Interviewer: One residue stands out at this site: a tryptophan on a strand of the target, with a tyrosine and an aspartate nearby. The target is an aminotransferase class I/II-fold pyridoxal phosphate-dependent enzyme from Clostridium innocuum, and the chain shown may be only one domain of it. The binder is a 92-residue minibinder.
Target sequence: MDGGEGLAEGFEPLHQCQQKTAQHYLKTQLPELHAVESQATYLLWIDCHVLHPFVDQFCDFLHKEHGLLVSKGSAYGKSGEDFIRINIACPNALMRTGLKRLSKGYRAFTKQFSECR
Starting binder: GAAEEAEAKRRYMEAMLYLRDPESRRRFARIVPPAEIARAYYSSGDYAGLMARLSRRWEAEGVSPREQAFARALVRIDYESLPDPIQVRPPR

Backbone model:
Amino acid sequence: MDGGEGLAEGFEPLHQCQQKTAQHYLKTQLPELHAVESQATYLLWIDCHVLHPFVDQFCDFLHKEHGLLVSKGSAYGKSGEDFIRINIACPNALMRTGLKRLSKGYRAFTKQFSECR
Amino acid sequence: GAAEEAEAKRRYMEAMLYLRDPESRRRFARIVPPAEIARAYYSSGDYAGLMARLSRRWEAEGVSPREQAFARALVRIDYESLPDPIQVRPPR
């Protein structure tokens, strides 16, 4: 038995907790976006179909205006165009900051469209 | 190369959409074990060994060729994603 086993044991519970925390946050603070459970506990896939067809623009807006870089689902082909992906293999505080920015960015993004109408 | 990466990404998204069904997702948690992927990355860095081990397991357990193709794409992309955590910077 070596120290590698101890590291591996610590990884799984931490990321399961992070995934559950992120899912809960989205359900309560941003219910318009639907987190899809990932096979990997460190990946959070989010269905943003309510923003179709502007999901890539939403990602750009998050990056430019809210300092949050997410992966565009469109990089995964046309069937991914309404998804974004967030890697939460990171400290809990960083994940929470990113989720808060996602929520604030979503509200600011959709508000822009209201103001133009 | 690039063609293989593009195919893996496309297959990954097909797998993700296939796994919207909760029963399929529960089955695939056993077929594609996230903790085992992460342990391989952080402990040994031996992706080829991980894939060989999983492939033997899938064959021994009778996982269909279609599901094996989905599983390979999931393992590849999930493993390759571990070094790229979320990036958050101060707003301007």
């Amino acid at each position: 038995m070596d120290g590698g086993e101890g590291l591996a044991e610590g990884f799984e519970p931490l990321h399961q907790c992070q995934q559950k925390t992120a899912q809960h946050y989205l359900k309560t603070q941003l219910p318009e976006l639907h987190a899809v459970e990932s096979q990997a506990t460190y990946l959070l896939w989010i269905d943003c179909h309510v923003l179709h067809p502007f999901v890539d623009q939403f990602c750009d807006f998050l990056h430019k205006e809210h300092g949050l870089l997410v992966s565009k689902g469109s990089a995964y082909g046309k069937s991914g165009e309404d998804f974004i992906r967030i890697n939460i293999a990171c400290p809990n505080a960083l994940m929470r900051t990113g989720l808060k920015r996602l929520s604030k960015g979503y509200r600011a993004f959709t508000k822009q469209f209201s103001e133009c109408r | 190369g690039a063609a293989e990466e593009a195919e893996a990404k496309r297959r990954y998204m097909e797998a993700m959409l296939y796994l919207r069904d909760p029963e399929s997702r529960r089955r695939f948690a056993r077929i594609v074990p996230p903790a085992e992927i992460a342990r391989a990355y952080y402990s040994s860095g031996d992706y080829a060994g991980l894939m060989a081990r999983l492939s033997r397991r899938w064959e021994a357990e009778g996982v269909s060729p279609r599901e094996q193709a989905f599983a390979r794409a999931l393992v590849r992309i999930d493993y390759e994603s571990l070094p790229d955590p979320i990036q958050v910077r101060p707003p301007r």
What faces that tryptophan?

Designer: Helix 1 of the binder. Its Tyr12 and Met13 lie against the target's Trp45 and Tyr76, Met16 also touches Trp45, and Arg20 forms a salt bridge with the target's Asp47. Further along, the binder's C-terminal loop runs beside the target's Gly67 to Leu69 and reaches Arg101. All of this is computed: structures and rankings alike are a prediction model's opinion of the interface, and no laboratory has measured them.

Interviewer: The first trial is Arg92Leu, at the last residue of the binder's C-terminal loop. How does it compare with the starting design?

Designer: It ranks about the same, so the starting design stays the parent sequence. The Arg92 side chain hydrogen-bonds to the backbone of the target's Lys64, while Leu92 has no lasting contact. Losing that bond makes little difference to the ranking, which suggests it contributes little to predicted binding.

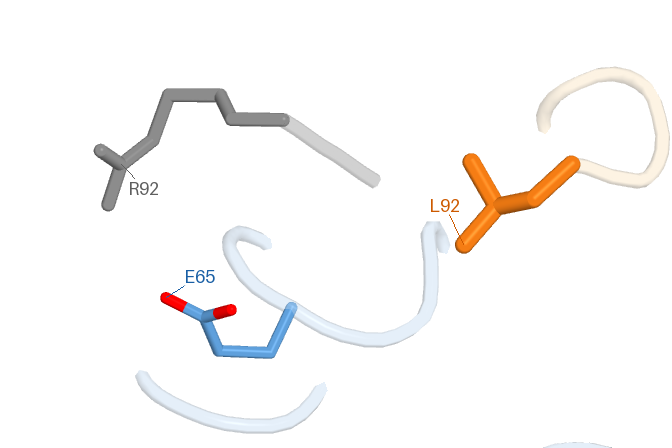
Arg92Leu in close-up near the target's Glu65, with the old side chain gray, the new one orange, the target's residues blue, and the old binder laid onto the new pose. These views use one predicted model apiece and draw its polar contacts as dashes; a bond that most other predictions lack is treated as absent in the text.

Interviewer: Next comes a pair, Lys9Leu/Leu82Gln. Lys9 is on helix 1 and Leu82 on helix 5. What happens?

Designer: The double mutant is far less likely to bind, by the model, and the parent sequence is kept. Before the change, Lys9 rests against the target's Tyr76 and Leu82 against its Tyr42. Afterwards the model cannot place the binder reliably, so there are no new contacts to interpret. Swapping oily leucine for polar glutamine may weaken the contact with Tyr42, but this trial cannot divide the blame between the two positions.

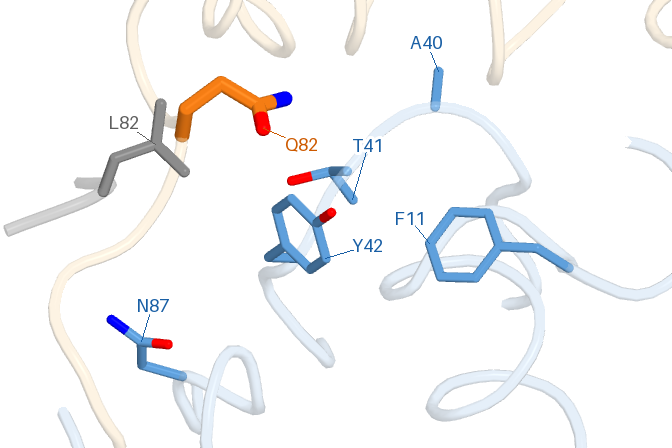
Leu82Gln in close-up, with the target's Phe11, Ala40, Thr41, Tyr42 and Asn87.

Interviewer: Another pair: Arg20Leu on helix 1 with Leu74Ala on helix 5. Does the parent sequence tolerate it?

Designer: No, it ranks far worse and is dropped. Arg20 pairs its positive charge with the target's Asp47, and leucine has no charge to offer in return. That is a plausible reason for the fall, though not an isolated one, because Leu74 shrinks to alanine at the same time. Leu74 has no steady target contact in the parent, and the mutant's pose is too uncertain to read.

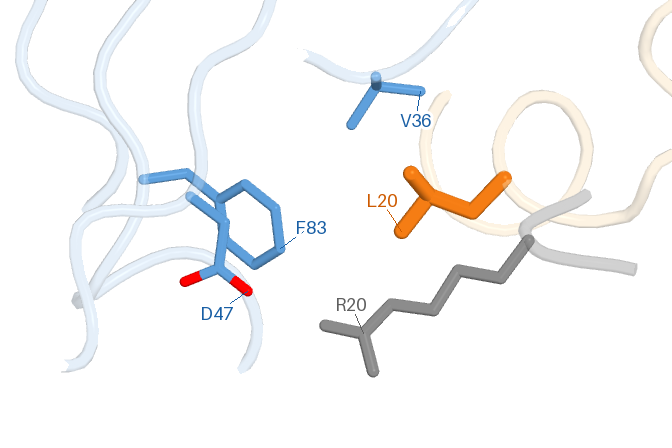
Arg20Leu in close-up, with the target's Val36, Asp47 and Phe83.

Interviewer: Now Lys9Tyr alone. It puts an aromatic ring opposite the target's Tyr76.

Designer: Predicted affinity decreases sharply, and the parent sequence stands. Lys9 lies along Tyr76, but with tyrosine in its place the model loses confidence in the whole arrangement. Here the loss belongs to position 9 alone. The ring may be too bulky for the space lysine occupies, although the contacts cannot confirm that.

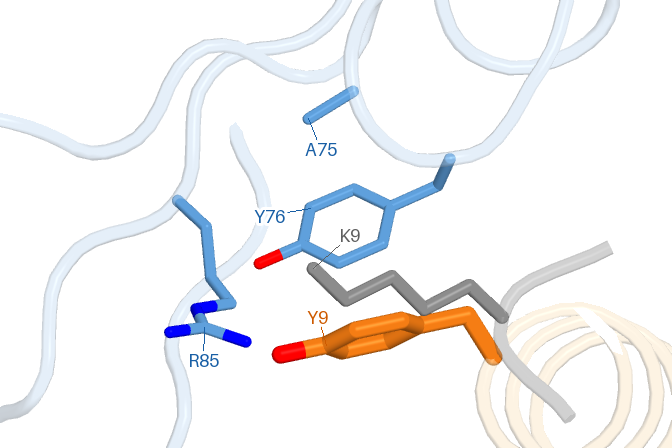
Lys9Tyr in close-up, with the target's Ala75, Tyr76 and Arg85.

Interviewer: Pro34Phe is next, at helix 3. What does the larger side chain do?

Designer: It makes the design rank worse, though not as drastically as the last few failures, and it is not carried forward. Pro34 sits against the target's Ala40, a small residue in a loop. Phenylalanine is much larger, so crowding is a reasonable inference, but the model gives no dependable pose to check it against.

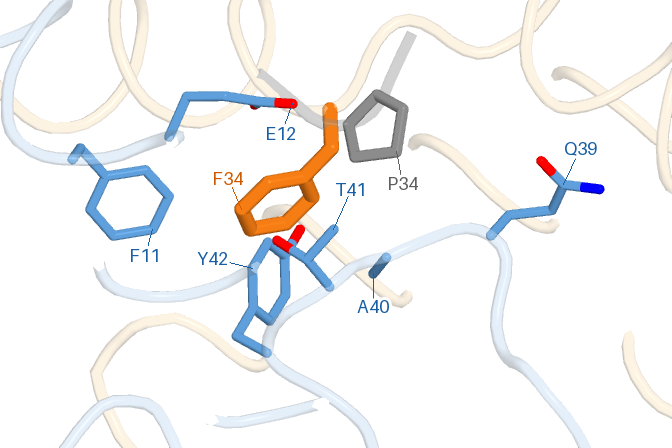
Pro34Phe laid onto the earlier design's pose, with the target's Phe11, Glu12, Gln39, Ala40, Thr41 and Tyr42.

Interviewer: Back to the C-terminal residue with Arg92Ile. Does a different oily side chain matter there?

Designer: The ranking is essentially level, and the parent sequence is unchanged. As with leucine, the bond to the backbone of the target's Lys64 disappears and isoleucine finds no stable partner. Two replacements now give the same answer, so the model seems largely indifferent to this position.

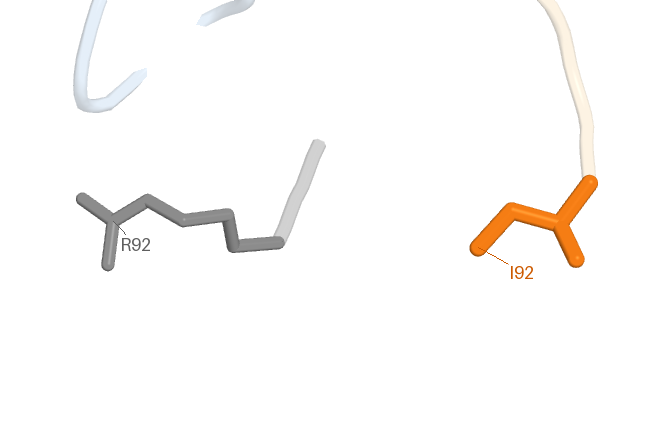
Arg92Ile in close-up, with the old binder laid onto the new pose and no target residue near enough to be drawn.

Interviewer: Gln87Leu stays in the same loop. What does it change?

Designer: It is more likely to bind, by the model, and becomes the new parent sequence. Gln87 pairs backbone to backbone with the target's Leu69 and also touches that residue. Leu87 instead reaches the target's Leu94, Thr97 and Arg101. An oily side chain probably suits this patch better than a polar one, and the gain comes even though neighboring Ile86 gives up some of its own contacts.

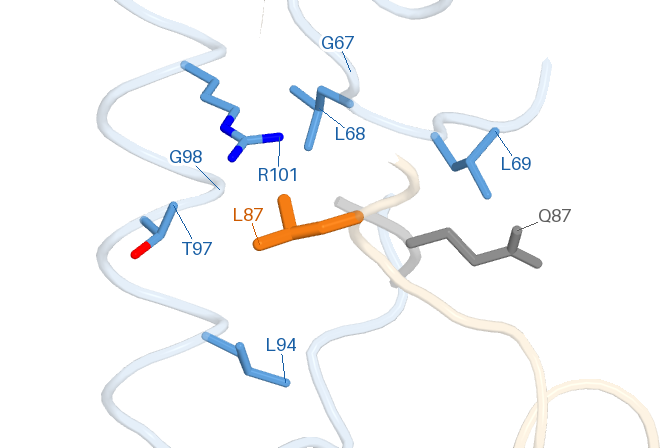
Gln87Leu in close-up, with the target's Gly67, Leu68, Leu69, Leu94, Thr97, Gly98 and Arg101.

Interviewer: On that new parent, Ala35Glu adds a negative charge to helix 3. How does it fare?

Designer: It ranks about the same, so it is not adopted. Both alanine and glutamate touch the target's Glu12. Putting an acid beside another acid is not obviously helpful, and Phe28 and Pro34 each lose a contact elsewhere on the binder.

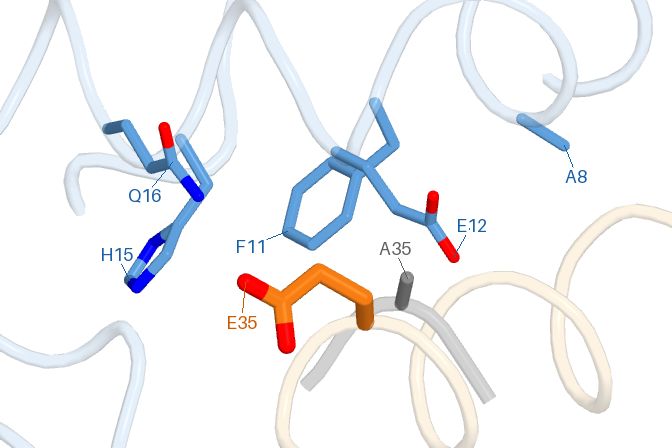
Ala35Glu in close-up, with the target's Ala8, Phe11, Glu12, His15 and Gln16.

Interviewer: The same mutation returns with a partner, Ala35Glu/Val88Ala. Residue 88 is in the C-terminal loop. Is the pair any different?

Designer: Yes, the pair ranks better than the parent sequence and replaces it. Glu35 now hydrogen-bonds to the target's His15. Ala88 keeps what Val88 has: backbone pairing with the target's Gly67, and contact with Gly67 and Leu69. Since Ala35Glu alone is neutral, adding Val88Ala makes the difference in this setting. The contacts at position 88 do not explain why, and Val88Ala is never tried alone.

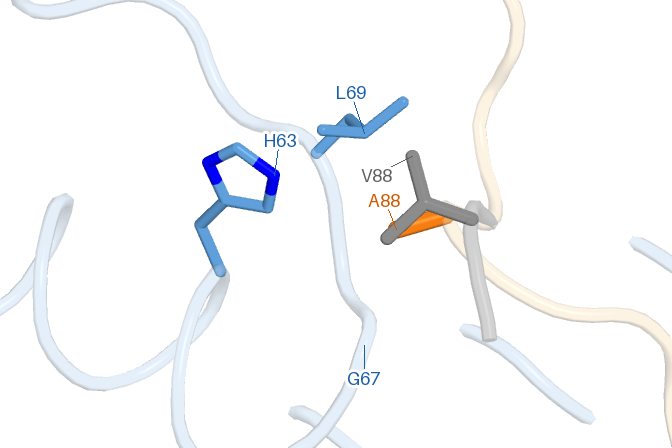
Val88Ala in close-up, with the target's His63, Gly67 and Leu69.

Interviewer: Lys9Trp/Met13His changes two helix 1 residues that face the aromatic patch. What is the verdict?

Designer: Far worse, and the parent sequence remains. Met13 touches the target's Trp45, Tyr76, Ser79, Gly80 and Phe83, while Lys9 lies on Tyr76. Histidine is more polar than methionine, so it may suit that largely oily surroundings less well. Still, both residues change together, and the model settles on no trustworthy pose.

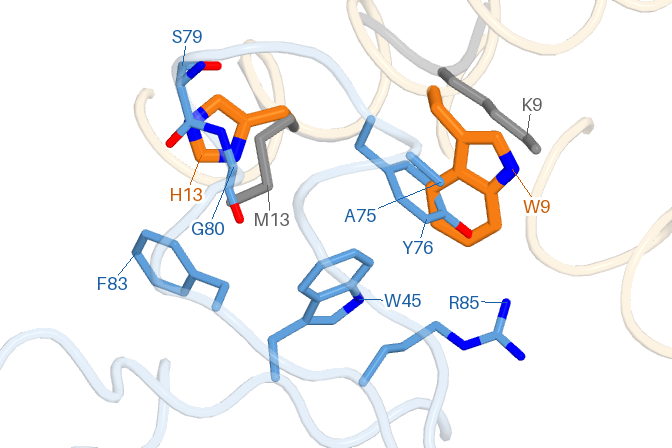
Lys9Trp/Met13His laid onto the earlier design's pose, with the target's Trp45, Ala75, Tyr76, Ser79, Gly80, Phe83 and Arg85.

Interviewer: Phe28Glu puts a charge on helix 2, where the parent has an aromatic ring. What follows?

Designer: A steep drop in predicted affinity, and the mutation is discarded. Phe28 rests against the target's Ala40. Glutamate swaps that oily contact for a charge with no evident partner, which probably accounts for the loss. This is a single change, so the fall belongs to position 28.

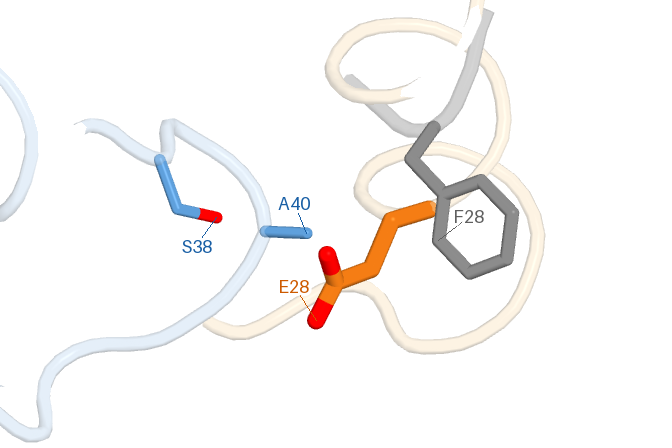
Phe28Glu laid onto the earlier design's pose, with the target's Ser38 and Ala40.

Interviewer: Ser81Leu/Leu87Tyr touches helix 5 and revisits the loop. Can leucine 87 become tyrosine?

Designer: Not in this combination, which is far less likely to bind, by the model. The parent sequence keeps both residues. Ser81 touches the target's Leu43 and hydrogen-bonds to Arg85, and its backbone bonds to Asn87. Leucine's side chain cannot make hydrogen bonds, so the Arg85 link is probably lost. Leu87 lies against Thr97 and Arg101, but how much the tyrosine contributes to the fall is unknown.

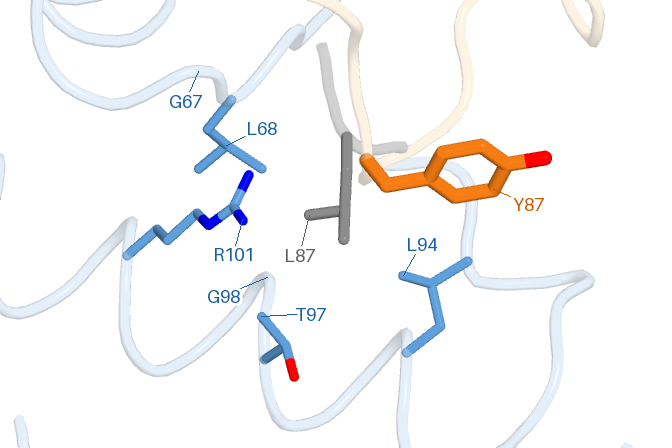
Leu87Tyr in close-up, with the target's Gly67, Leu68, Leu94, Thr97, Gly98 and Arg101.

Interviewer: Leu74Met is a subtler swap on helix 5. Does it register?

Designer: It does: the mutant ranks better and becomes the parent sequence. Leu74 only grazes the target's Ala40, whereas Met74 makes firm contact with it. Methionine's longer, still oily side chain is a likely reason. The gain outweighs some lost touches on the target's Thr41 from Met16, Pro34 and Asp78.

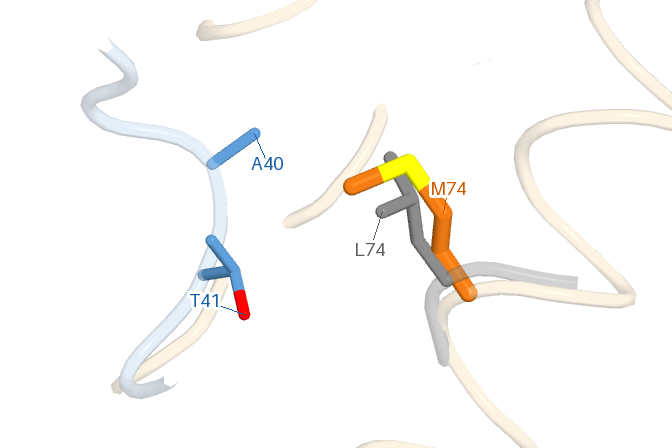
Leu74Met in close-up, with the target's Ala40 and Thr41.

Interviewer: Leu19Gln, on helix 1, trades an oily side chain for a polar one. What does the model say?

Designer: It ranks far worse, and the parent sequence holds. Leu19 has only a marginal contact with the target's Ser38, and Gln19 has no steady one. The larger effect is that the binder shifts: Tyr12 loses its hydrogen bond to the target's Thr41 and its contact with Trp45. Losing those probably matters more than anything at position 19 itself.

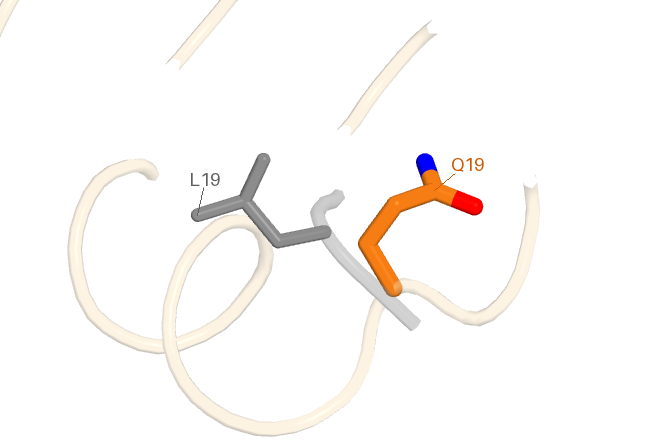
Leu19Gln in close-up, with the old binder laid onto the new pose and no target residue near enough to be drawn.

Interviewer: Now Leu19Gln/Ala29Gly, which adds a glycine on helix 2. Does that alter the picture?

Designer: Completely. The pair ranks better than the parent sequence and takes its place. Gln19 now hydrogen-bonds to the target's Ser38, a sensible polar match, and Arg20 has its salt bridge with Asp47. Gly29 touches Gln39 and Ala40 as lightly as Ala29 does, so its own contacts do not explain the rescue. Leu19Gln fails without it, and Ala29Gly is untested alone, so the credit belongs to the combination.

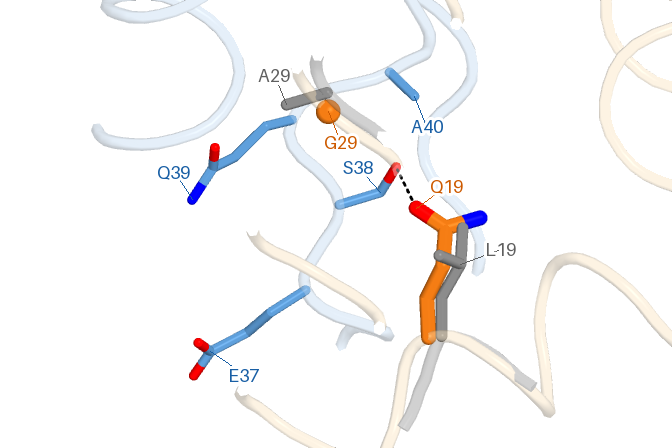
Leu19Gln/Ala29Gly in close-up, with the target's Glu37, Ser38, Gln39 and Ala40.

Interviewer: Pro34Ile/Glu35Lys reworks helix 3 and reverses a charge. Where does it land?

Designer: Level with the parent sequence, so it is not adopted. Ile34 keeps contact with the target's His15, Ala40 and Thr41 but loses Tyr42. Lys35 still touches Glu12, and although the charges are opposite, no salt bridge appears in the model. That may be why the reversal brings no clear benefit.

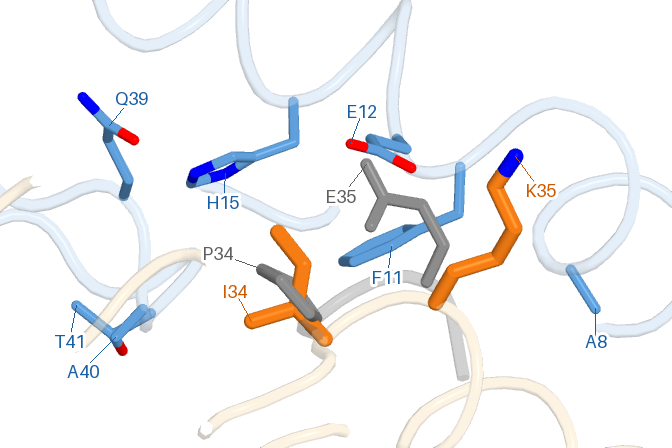
Pro34Ile/Glu35Lys in close-up, with the target's Ala8, Phe11, Glu12, His15, Gln39, Ala40 and Thr41.

Interviewer: That is the last trial. Which sequence finishes on top?

Designer: The product of Leu19Gln/Ala29Gly, which also carries Gln87Leu, Ala35Glu, Val88Ala and Leu74Met. It ranks far better than the starting design, and its predicted interface is confident.
Final binder: GAAEEAEAKRRYMEAMLYQRDPESRRRFGRIVPPEEIARAYYSSGDYAGLMARLSRRWEAEGVSPREQAFARAMVRIDYESLPDPILARPPR

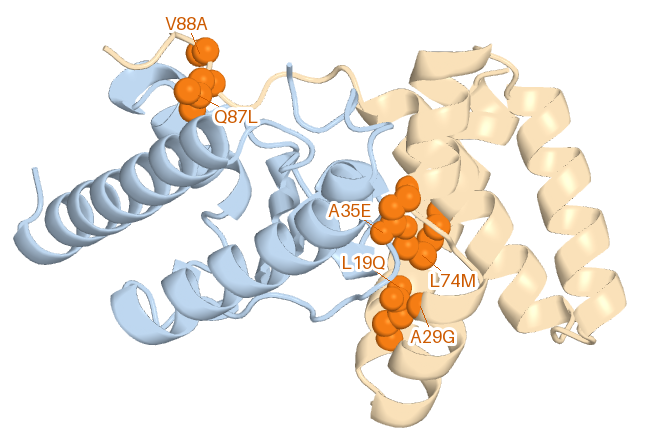
The whole final complex, with the target pale blue, the binder pale orange, and the side chains that differ from the start shown as orange spheres.

Interviewer: What, then, does this target want from a binder?

Designer: The predictions favor a helix 1 that covers Trp45 and Tyr76 with Tyr12 and Met13, and keeps lysine at position 9. Lys9Tyr fails alone, and the leucine and tryptophan versions fail in pairs. They also favor a positive charge at position 20 to meet Asp47, though its loss is tested only alongside Leu74Ala.

Around Ala40, oily side chains do best: phenylalanine at 28, where a charge is costly, and methionine at 74. Position 34 suits proline. Phenylalanine ranks worse there, while isoleucine is tolerated together with Glu35Lys. Near Leu94, Thr97 and Arg101, leucine at 87 beats glutamine. Ser81 looks worth keeping for its polar contacts, but its replacement is tested only together with Leu87Tyr.

Glutamine at 19 helps only alongside glycine at 29, and glutamate at 35 only alongside alanine at 88, so each pair is best kept together. Position 92 appears free to vary. The things to avoid are a bulky ring at position 9 or 34, and a charge where the binder meets Ala40.